# A minibinder on the sheet and helix of a CinA C-terminal domain

The binder covers a patch of a CinA C-terminal domain-containing protein where a β-strand runs alongside an α-helix, presenting a mix of charged and nonpolar side chains.

Target sequence: MTLHDDPTADPDTETDDADDTEADGTSGDPGIRSHIARLSELAAERPLRVGVAESLTAGLLAHTIGSGDAASDWFAGGVVAYRTDVKERVLGLTPGTDPCSSSCAEQLAAGARHLFDADIAVSTTGVGGPEPQGGHPAGTVYLGWATADDTGHRRLALVGDPEEVLAATVAAAVRLLAFHSEGLRPLGPLRGQDADE

Starting minibinder, 89 residues: MKKFVEALEKAVKSIFDEKEAEKYMKELEEMVEKASKEDLEKMLKILEEYEDDLNKEIQKEGKEVAQKINELLEDIDELKDMVKRRLKQ

Folding the sequences together gives this model.
Amino acid sequence: MTLHDDPTADPDTETDDADDTEADGTSGDPGIRSHIARLSELAAERPLRVGVAESLTAGLLAHTIGSGDAASDWFAGGVVAYRTDVKERVLGLTPGTDPCSSSCAEQLAAGARHLFDADIAVSTTGVGGPEPQGGHPAGTVYLGWATADDTGHRRLALVGDPEEVLAATVAAAVRLLAFHSEGLRPLGPLRGQDADE
Amino acid sequence: MKKFVEALEKAVKSIFDEKEAEKYMKELEEMVEKASKEDLEKMLKILEEYEDDLNKEIQKEGKEVAQKINELLEDIDELKDMVKRRLKQ
């Protein structure tokens, strides 16, 4: 049985000119599927518990992760905190924080990590468009990440209509999650390219 | 530091050649792994400057070019995270 037998995976990849489309840019994206598969591999090697917090992606990130094979082994859950007061109440966002900012993204990720008792959490916030919001152009996105030892963010300046912005946000969030989940492993002297490649 | 800037410039110039871009990104990663703490601080500043420049450039570009710039920005962010990890040890 191959990874392509996943019945929830959309078939089309980067050539999604198919106009019957809706979530093709996330569940069917080969890059996203590759990162989710990597997360499942990491979880098979050691316990891994993941949470997410979503603003602009409104559940699309959690849906995309949850459709992955074996995600139930490591994906603890997600929260959609679309409004600022929900971010404050549920995720502990400091009142007055600009929701489209690195500080917001980091706080949402830290809050999700706490809420889900996770090893790592990622968050999404920003402006999907088509209109700017709060002085931020459409496509301004911040991703947050948090582990027991650290927090951080990634800023994106995405181009496209709102659906394209959301799909790109999910792809970047899954990539970010996979990257920092790799970082939870103890590292040897140098990465695996030191001599064997 | 001259080699670091050269590799970074080559990675940026290779934005449409995935194999070349990956080659230069691997070189940059190796330099980060071997760098002194003083050099790591300089690398971080350089990466931030390139990030700022690329963010300005992306606003002027069509969708296909912008997507490639965003991919490069993700690579740069990962390099920055590697640098920050080394600075904390």

All structures and binding effects here come from predicted complexes, and none is measured.

On the target, the strand carries Arg154 to Ala157, a loop follows with Leu158 and Val159, and the helix presents Glu164, Ala172, Arg175, Phe179 and His180. The binder lays its fourth helix across this surface, with its third helix near the strand. Each mutant is made from the best design so far, and all changes are in the binder.

## The middle of the fourth helix

The predicted outcome of Glu78Gln is a large loss of binding. The binder's Glu78 forms salt bridges with target Arg154 and Arg175 and rests against Phe179. Glutamine keeps the ring contact but loses both bridges. Binder Asp75 also lets go of Arg175, though Glu74 picks up Arg154. In this design, the charge at 78 appears to matter.

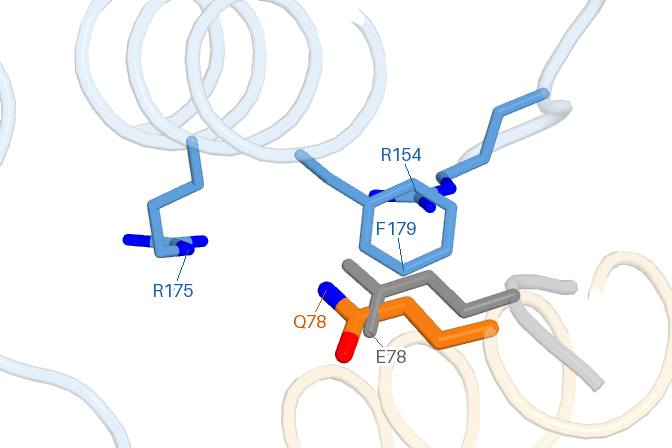
Glu78Gln, with the old side chain in gray, the new one in orange, and target Arg154, Arg175 and Phe179 in blue. Each close-up shows one of several predicted models, with close polar atoms joined by dashes; some don't hold up in repeat predictions, and the text doesn't count them.

As far as predicted binding goes, combining Lys26Gln, Asp75Ala, Met82Phe and Arg85Phe is strongly detrimental. Position 26, in the second helix, makes no lasting contact. The binder shifts, and its new rings meet target Pro189 and Leu187. Position 82 leaves target Phe179, while positions 75 and 78 lose their bridges to Arg175, apparently a poor trade.

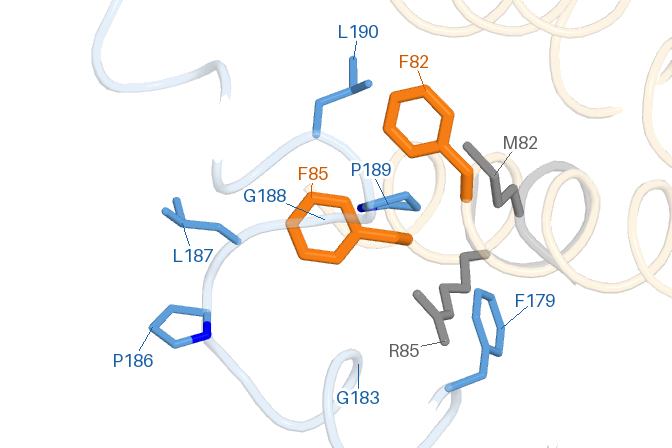
Arg85Phe and Met82Phe, with target Phe179, Gly183, Leu187 and Pro189.

For engagement of the target, Asp77Thr brings a predicted loss. Threonine still lies against target Arg154 but cannot make the aspartate's salt bridge, which probably accounts for the cost.

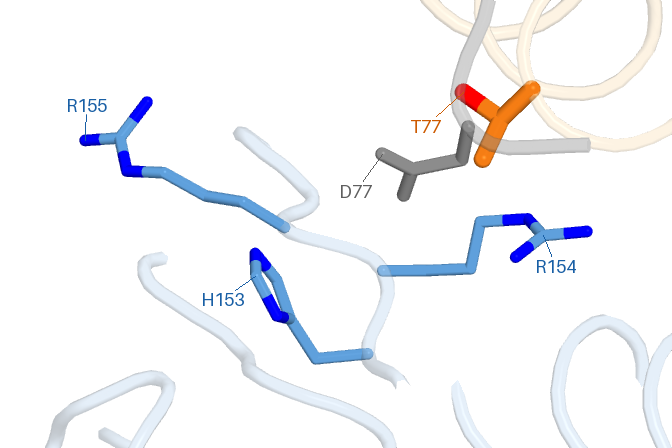
Asp77Thr beside target His153, Arg154 and Arg155.

The mutant with Glu29Arg and Glu74Lys is predicted to perform far worse than the best design so far. Glu74 had paired with target Arg175, whereas Glu29, in the second helix, had no regular partner. The mutant cannot be placed reliably. Repulsion between lysine and arginine is plausible, but the two changes are not separated.

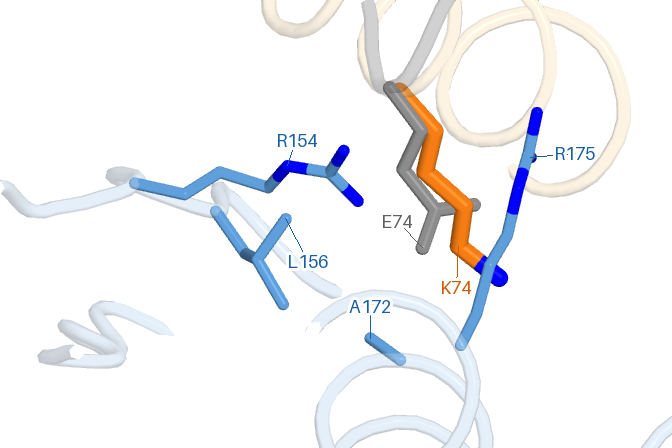
Glu74Lys with target Arg154, Leu156, Ala172 and Arg175.

## Along the strand and loop

The binder bearing Ile58Val, Ala66Lys, Glu74His and Asp77Asn is expected to stick far less well. The shorter Val58, in the third helix, only grazes target Ala157, while Lys66 stays against Val159. His74 reaches target Leu156, Ala172 and Arg175, but the salt bridges from 74 and 77 are gone. The binder shifts, and a new bridge from its Asp81 to target Arg154 seems insufficient compensation.

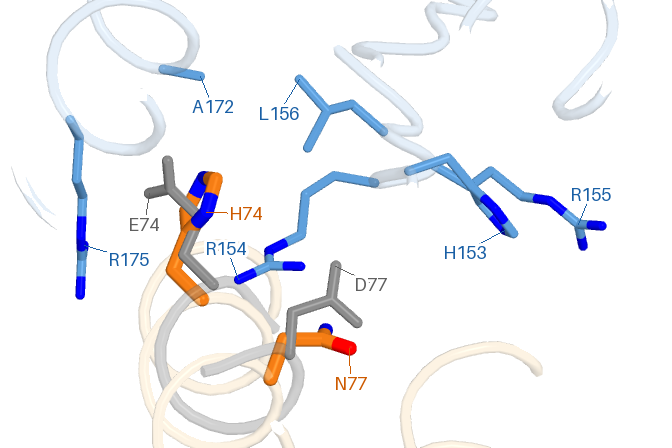
Glu74His and Asp77Asn, with target Arg154, Leu156, Ala172 and Arg175.

The computed outcome of Lys26Pro, Lys63Leu, Ala66Asp and Glu78Lys is a large loss of binding. No dependable placement emerges, and there are several suspects. Leucine cannot bridge to target Glu164, aspartate puts a charge where alanine met Val159, and lysine reverses the charge facing the arginines. Proline may also disturb the binder's second helix.

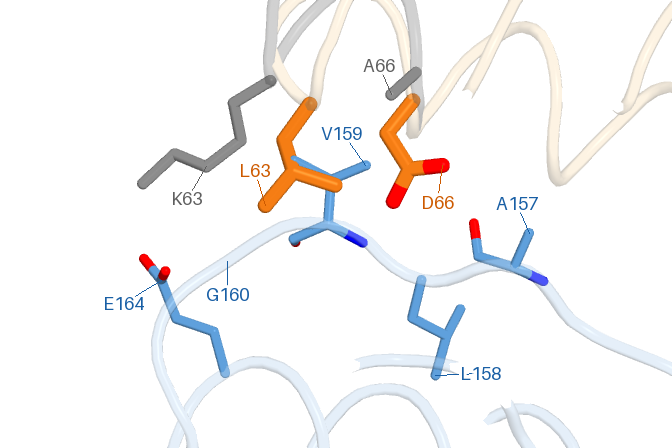
Lys63Leu and Ala66Asp, laid onto the earlier design's pose, with target Ala157, Val159 and Glu164.

## Opposite Arg154, Arg175 and Phe179

For modelled binding, Asp77Tyr with Asp81Arg is strongly detrimental. Asp77 had bridged to target Arg154, and Asp81 had touched Phe179 and hydrogen-bonded to His180. Bulky replacements, one positive, may fit badly here, although the complex is too uncertain to show how.

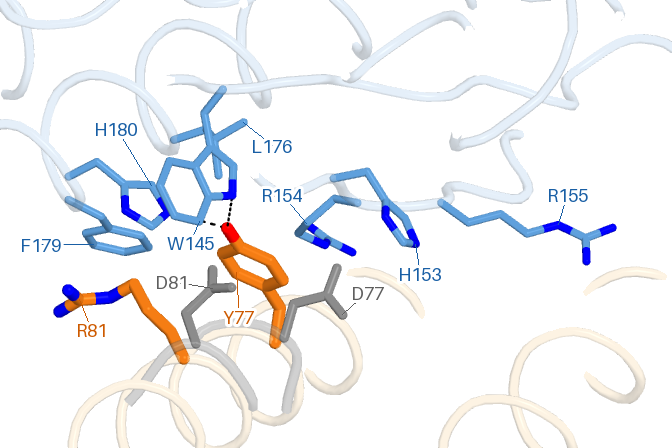
Asp77Tyr and Asp81Arg, with target Arg154, Phe179 and His180.

Together, Ala66Tyr, Glu74Tyr, Glu78Tyr and Asp81His bring a large predicted loss of engagement. Rings replace both the small side chain beside target Val159 and the acids facing Arg154, Arg175 and His180. Again the binder finds no convincing position, and either crowding or lost charge could be responsible.

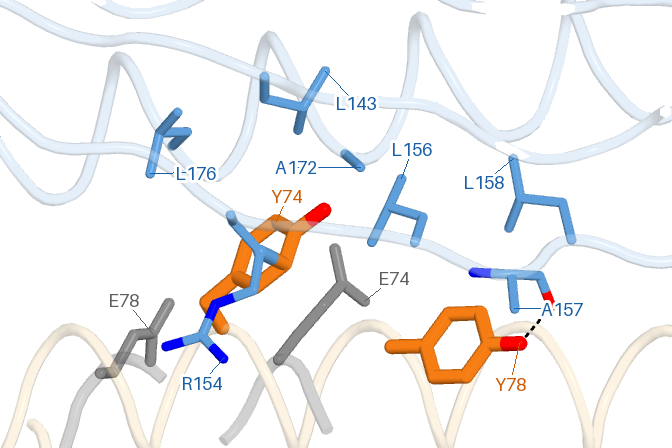
Glu74Tyr and Glu78Tyr, with target Arg154, Leu156, Ala172 and Leu176.

The mutant with Glu33Asp, Lys63Arg, Glu74Ala and Glu78Arg performs far worse in prediction, and its placement is unresolved. Glu33 lay outside the interface, and Arg63 could in principle still pair with target Glu164. Suspicion therefore falls on 74 and 78, where acids facing the target's arginines become neutral and positive. The starting design remains the best so far.

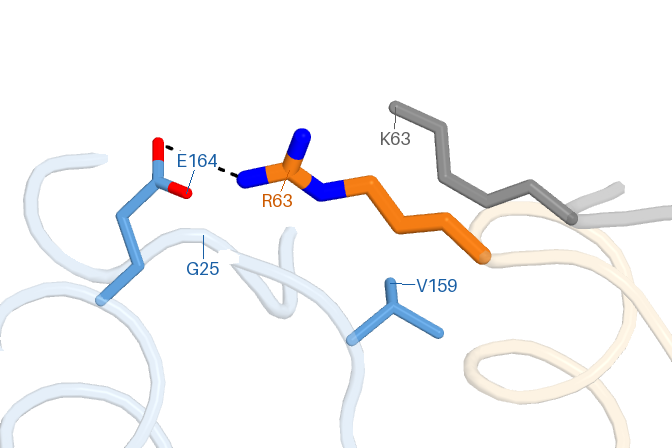
Lys63Arg with target Val159 and Glu164.

## Where the third and fourth helices meet the target

The binder bearing Asn55Tyr and Leu72Val is predicted to stick better than the best design so far, and both changes are kept. Asn55, in the third helix, only brushed target Arg155. Tyrosine lies against that residue and hydrogen-bonds to its backbone, while binder Asp81 gains a bridge to Arg154. Position 72 stays off the target, so the ring's greater reach is the likelier cause, though it is not tested alone.

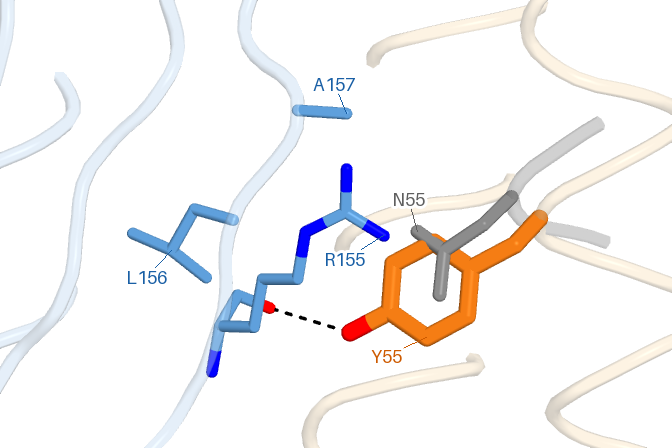
Asn55Tyr beside target Arg155, Leu156 and Ala157.

The predicted outcome of Ile58Leu, Glu74Asp, Glu78Asn and Met82Ala is a large loss of binding. Leu58 still meets target Ala157, and Asp74 bridges to Arg154 and Arg175. Asn78 keeps target Phe179 but trades its Arg175 bridge for a hydrogen bond to Arg154. Ala82 falls short of Phe179, and binder Asp77 loses its bridge. These losses may add up.

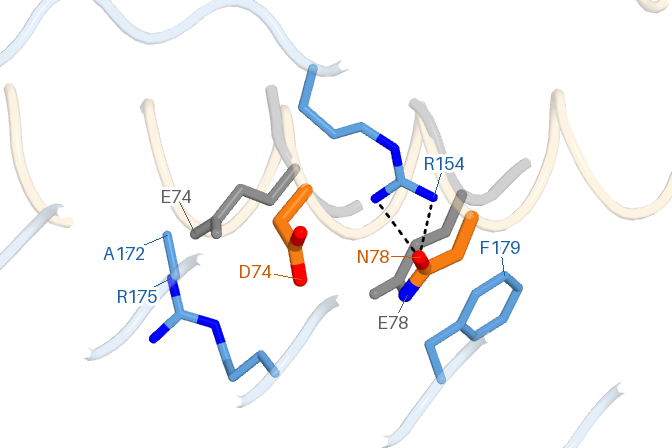
Glu78Asn and Glu74Asp, with target Arg154, Ala172, Arg175 and Phe179.

As far as computed binding goes, Leu73Ile with Glu78Gln is about neutral, and the pair is not kept. Neither residue at 73 engages the target. Gln78 retains target Phe179 as the binder shifts, but the bridges from 78 and 75 to Arg175 disappear. Glu78Gln alone was very costly in the starting design, so its effect depends on context. Tyr55 or Ile73 might cushion it, but the contacts do not settle this.

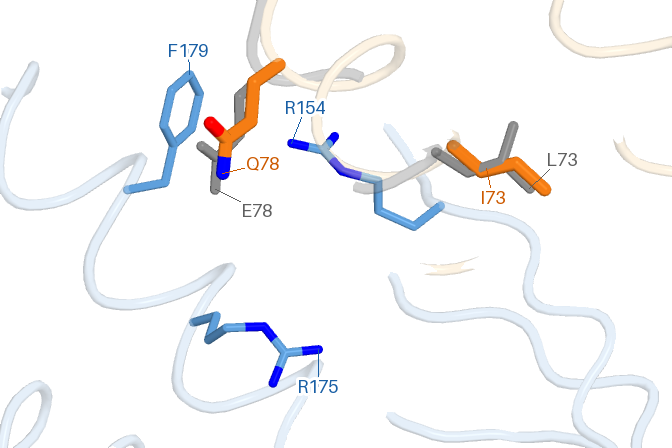
Glu78Gln and Leu73Ile, with target Arg154, Arg175 and Phe179.

## Between Leu156 and Ala172

For engagement of the target, Glu74Met brings a predicted improvement, and it is carried forward. Methionine gives up the salt bridge to target Arg175 but still touches that residue, and now also meets Arg154, Leu156 and Ala172. Binder Asn70 gains contact with target Leu156 and Leu158, while Tyr55 gains Leu156 and loses its backbone hydrogen bond.

A flexible, nonpolar chain probably suits this site, where leucine and alanine are flanked by the aliphatic stems of arginines. Histidine reached much the same spot earlier, but like every other replacement at 74 it came with additional changes, leaving its own effect unknown.

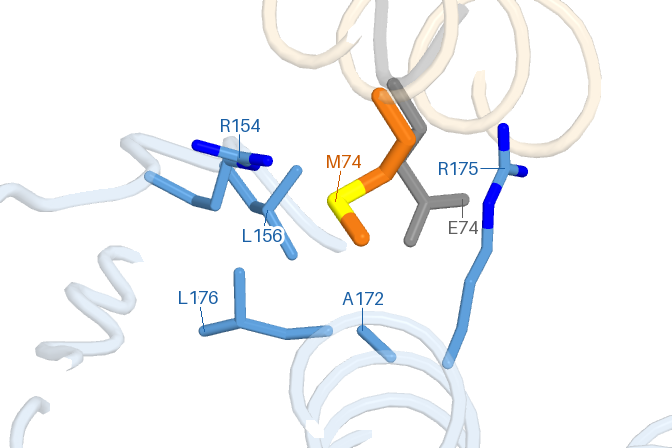
Glu74Met among target Arg154, Leu156, Ala172, Arg175 and Leu176.

## The rim and the helices behind it

The mutant with Val12Ile, Ile15Met, Val32Ile and Gln67Asn is predicted to perform better than the best design so far, and replaces it. The first three changes lie in the first two helices and their connecting loop, off the interface. Asn67 only skims target Val159, and binder Met82 settles against Phe179. These contacts hardly explain the gain, which may reflect subtle repacking within the binder.

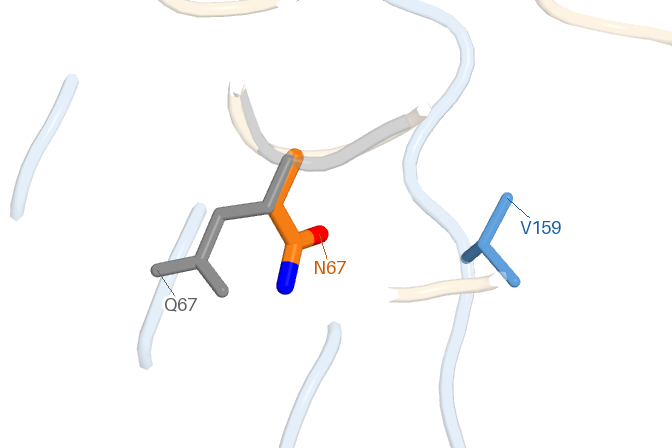
Gln67Asn near target Val159.

The binder bearing Tyr55Phe, Glu71Asp, Glu78Arg and Arg85Tyr is expected to stick far less well, and is dropped. Phe55 keeps the contacts with target Arg155 to Ala157, and Asp71 gains a bridge to Arg175. However, Arg78 loses its own bridge to Arg175, retaining only Phe179. Tyr85 also abandons the arginine's contacts with target Phe179 and Gly183 and its hydrogen bond to His180. Positions 78 and 85 are thus the likelier culprits.

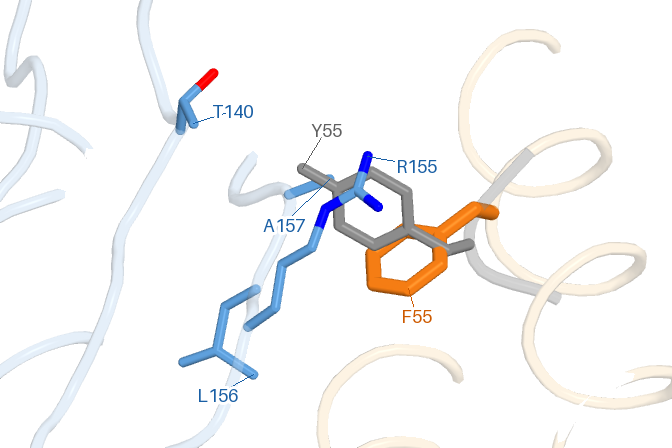
Tyr55Phe with target Thr140, Arg155, Leu156 and Ala157.

## The whole interface

The best design overall carries Val12Ile, Ile15Met, Val32Ile, Asn55Tyr, Gln67Asn, Leu72Val and Glu74Met. It is predicted to bind far better than the start, with a confidently modelled interface.

Final sequence: MKKFVEALEKAIKSMFDEKEAEKYMKELEEMIEKASKEDLEKMLKILEEYEDDLYKEIQKEGKEVANKINEVLMDIDELKDMVKRRLKQ

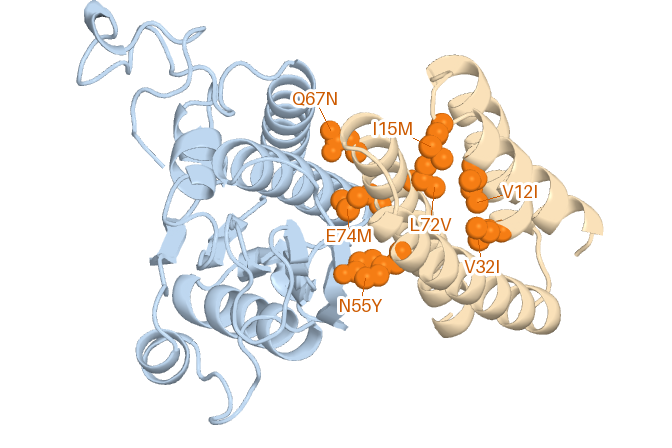
The final complex, with the target in pale blue, the binder in pale orange, and side chains that differ from the start as orange spheres.

The predictions favor nonpolar contact along the target's strand and loop. The clearest case is methionine at binder position 74, reaching target Leu156 and Ala172, and an aromatic ring at 55 probably helps. Binder Ile58 and Ala66 cover target Ala157 and Val159, while Asn70 hydrogen-bonds to the strand's backbone.

Around that patch, they favor acids at binder positions 75, 77, 78 and 81, facing target Arg154, Arg175 and His180, although glutamine at 78 is tolerated in one setting. Binder Met82 and Arg85 cover target Phe179, and Lys63 and Lys88 pair with target Glu164 and Asp150 at either end. The things to avoid, inferred mostly from combined changes, are positive charge at 74, 78 or 81, removing several acids at once, and aromatic replacements at 82 and 85.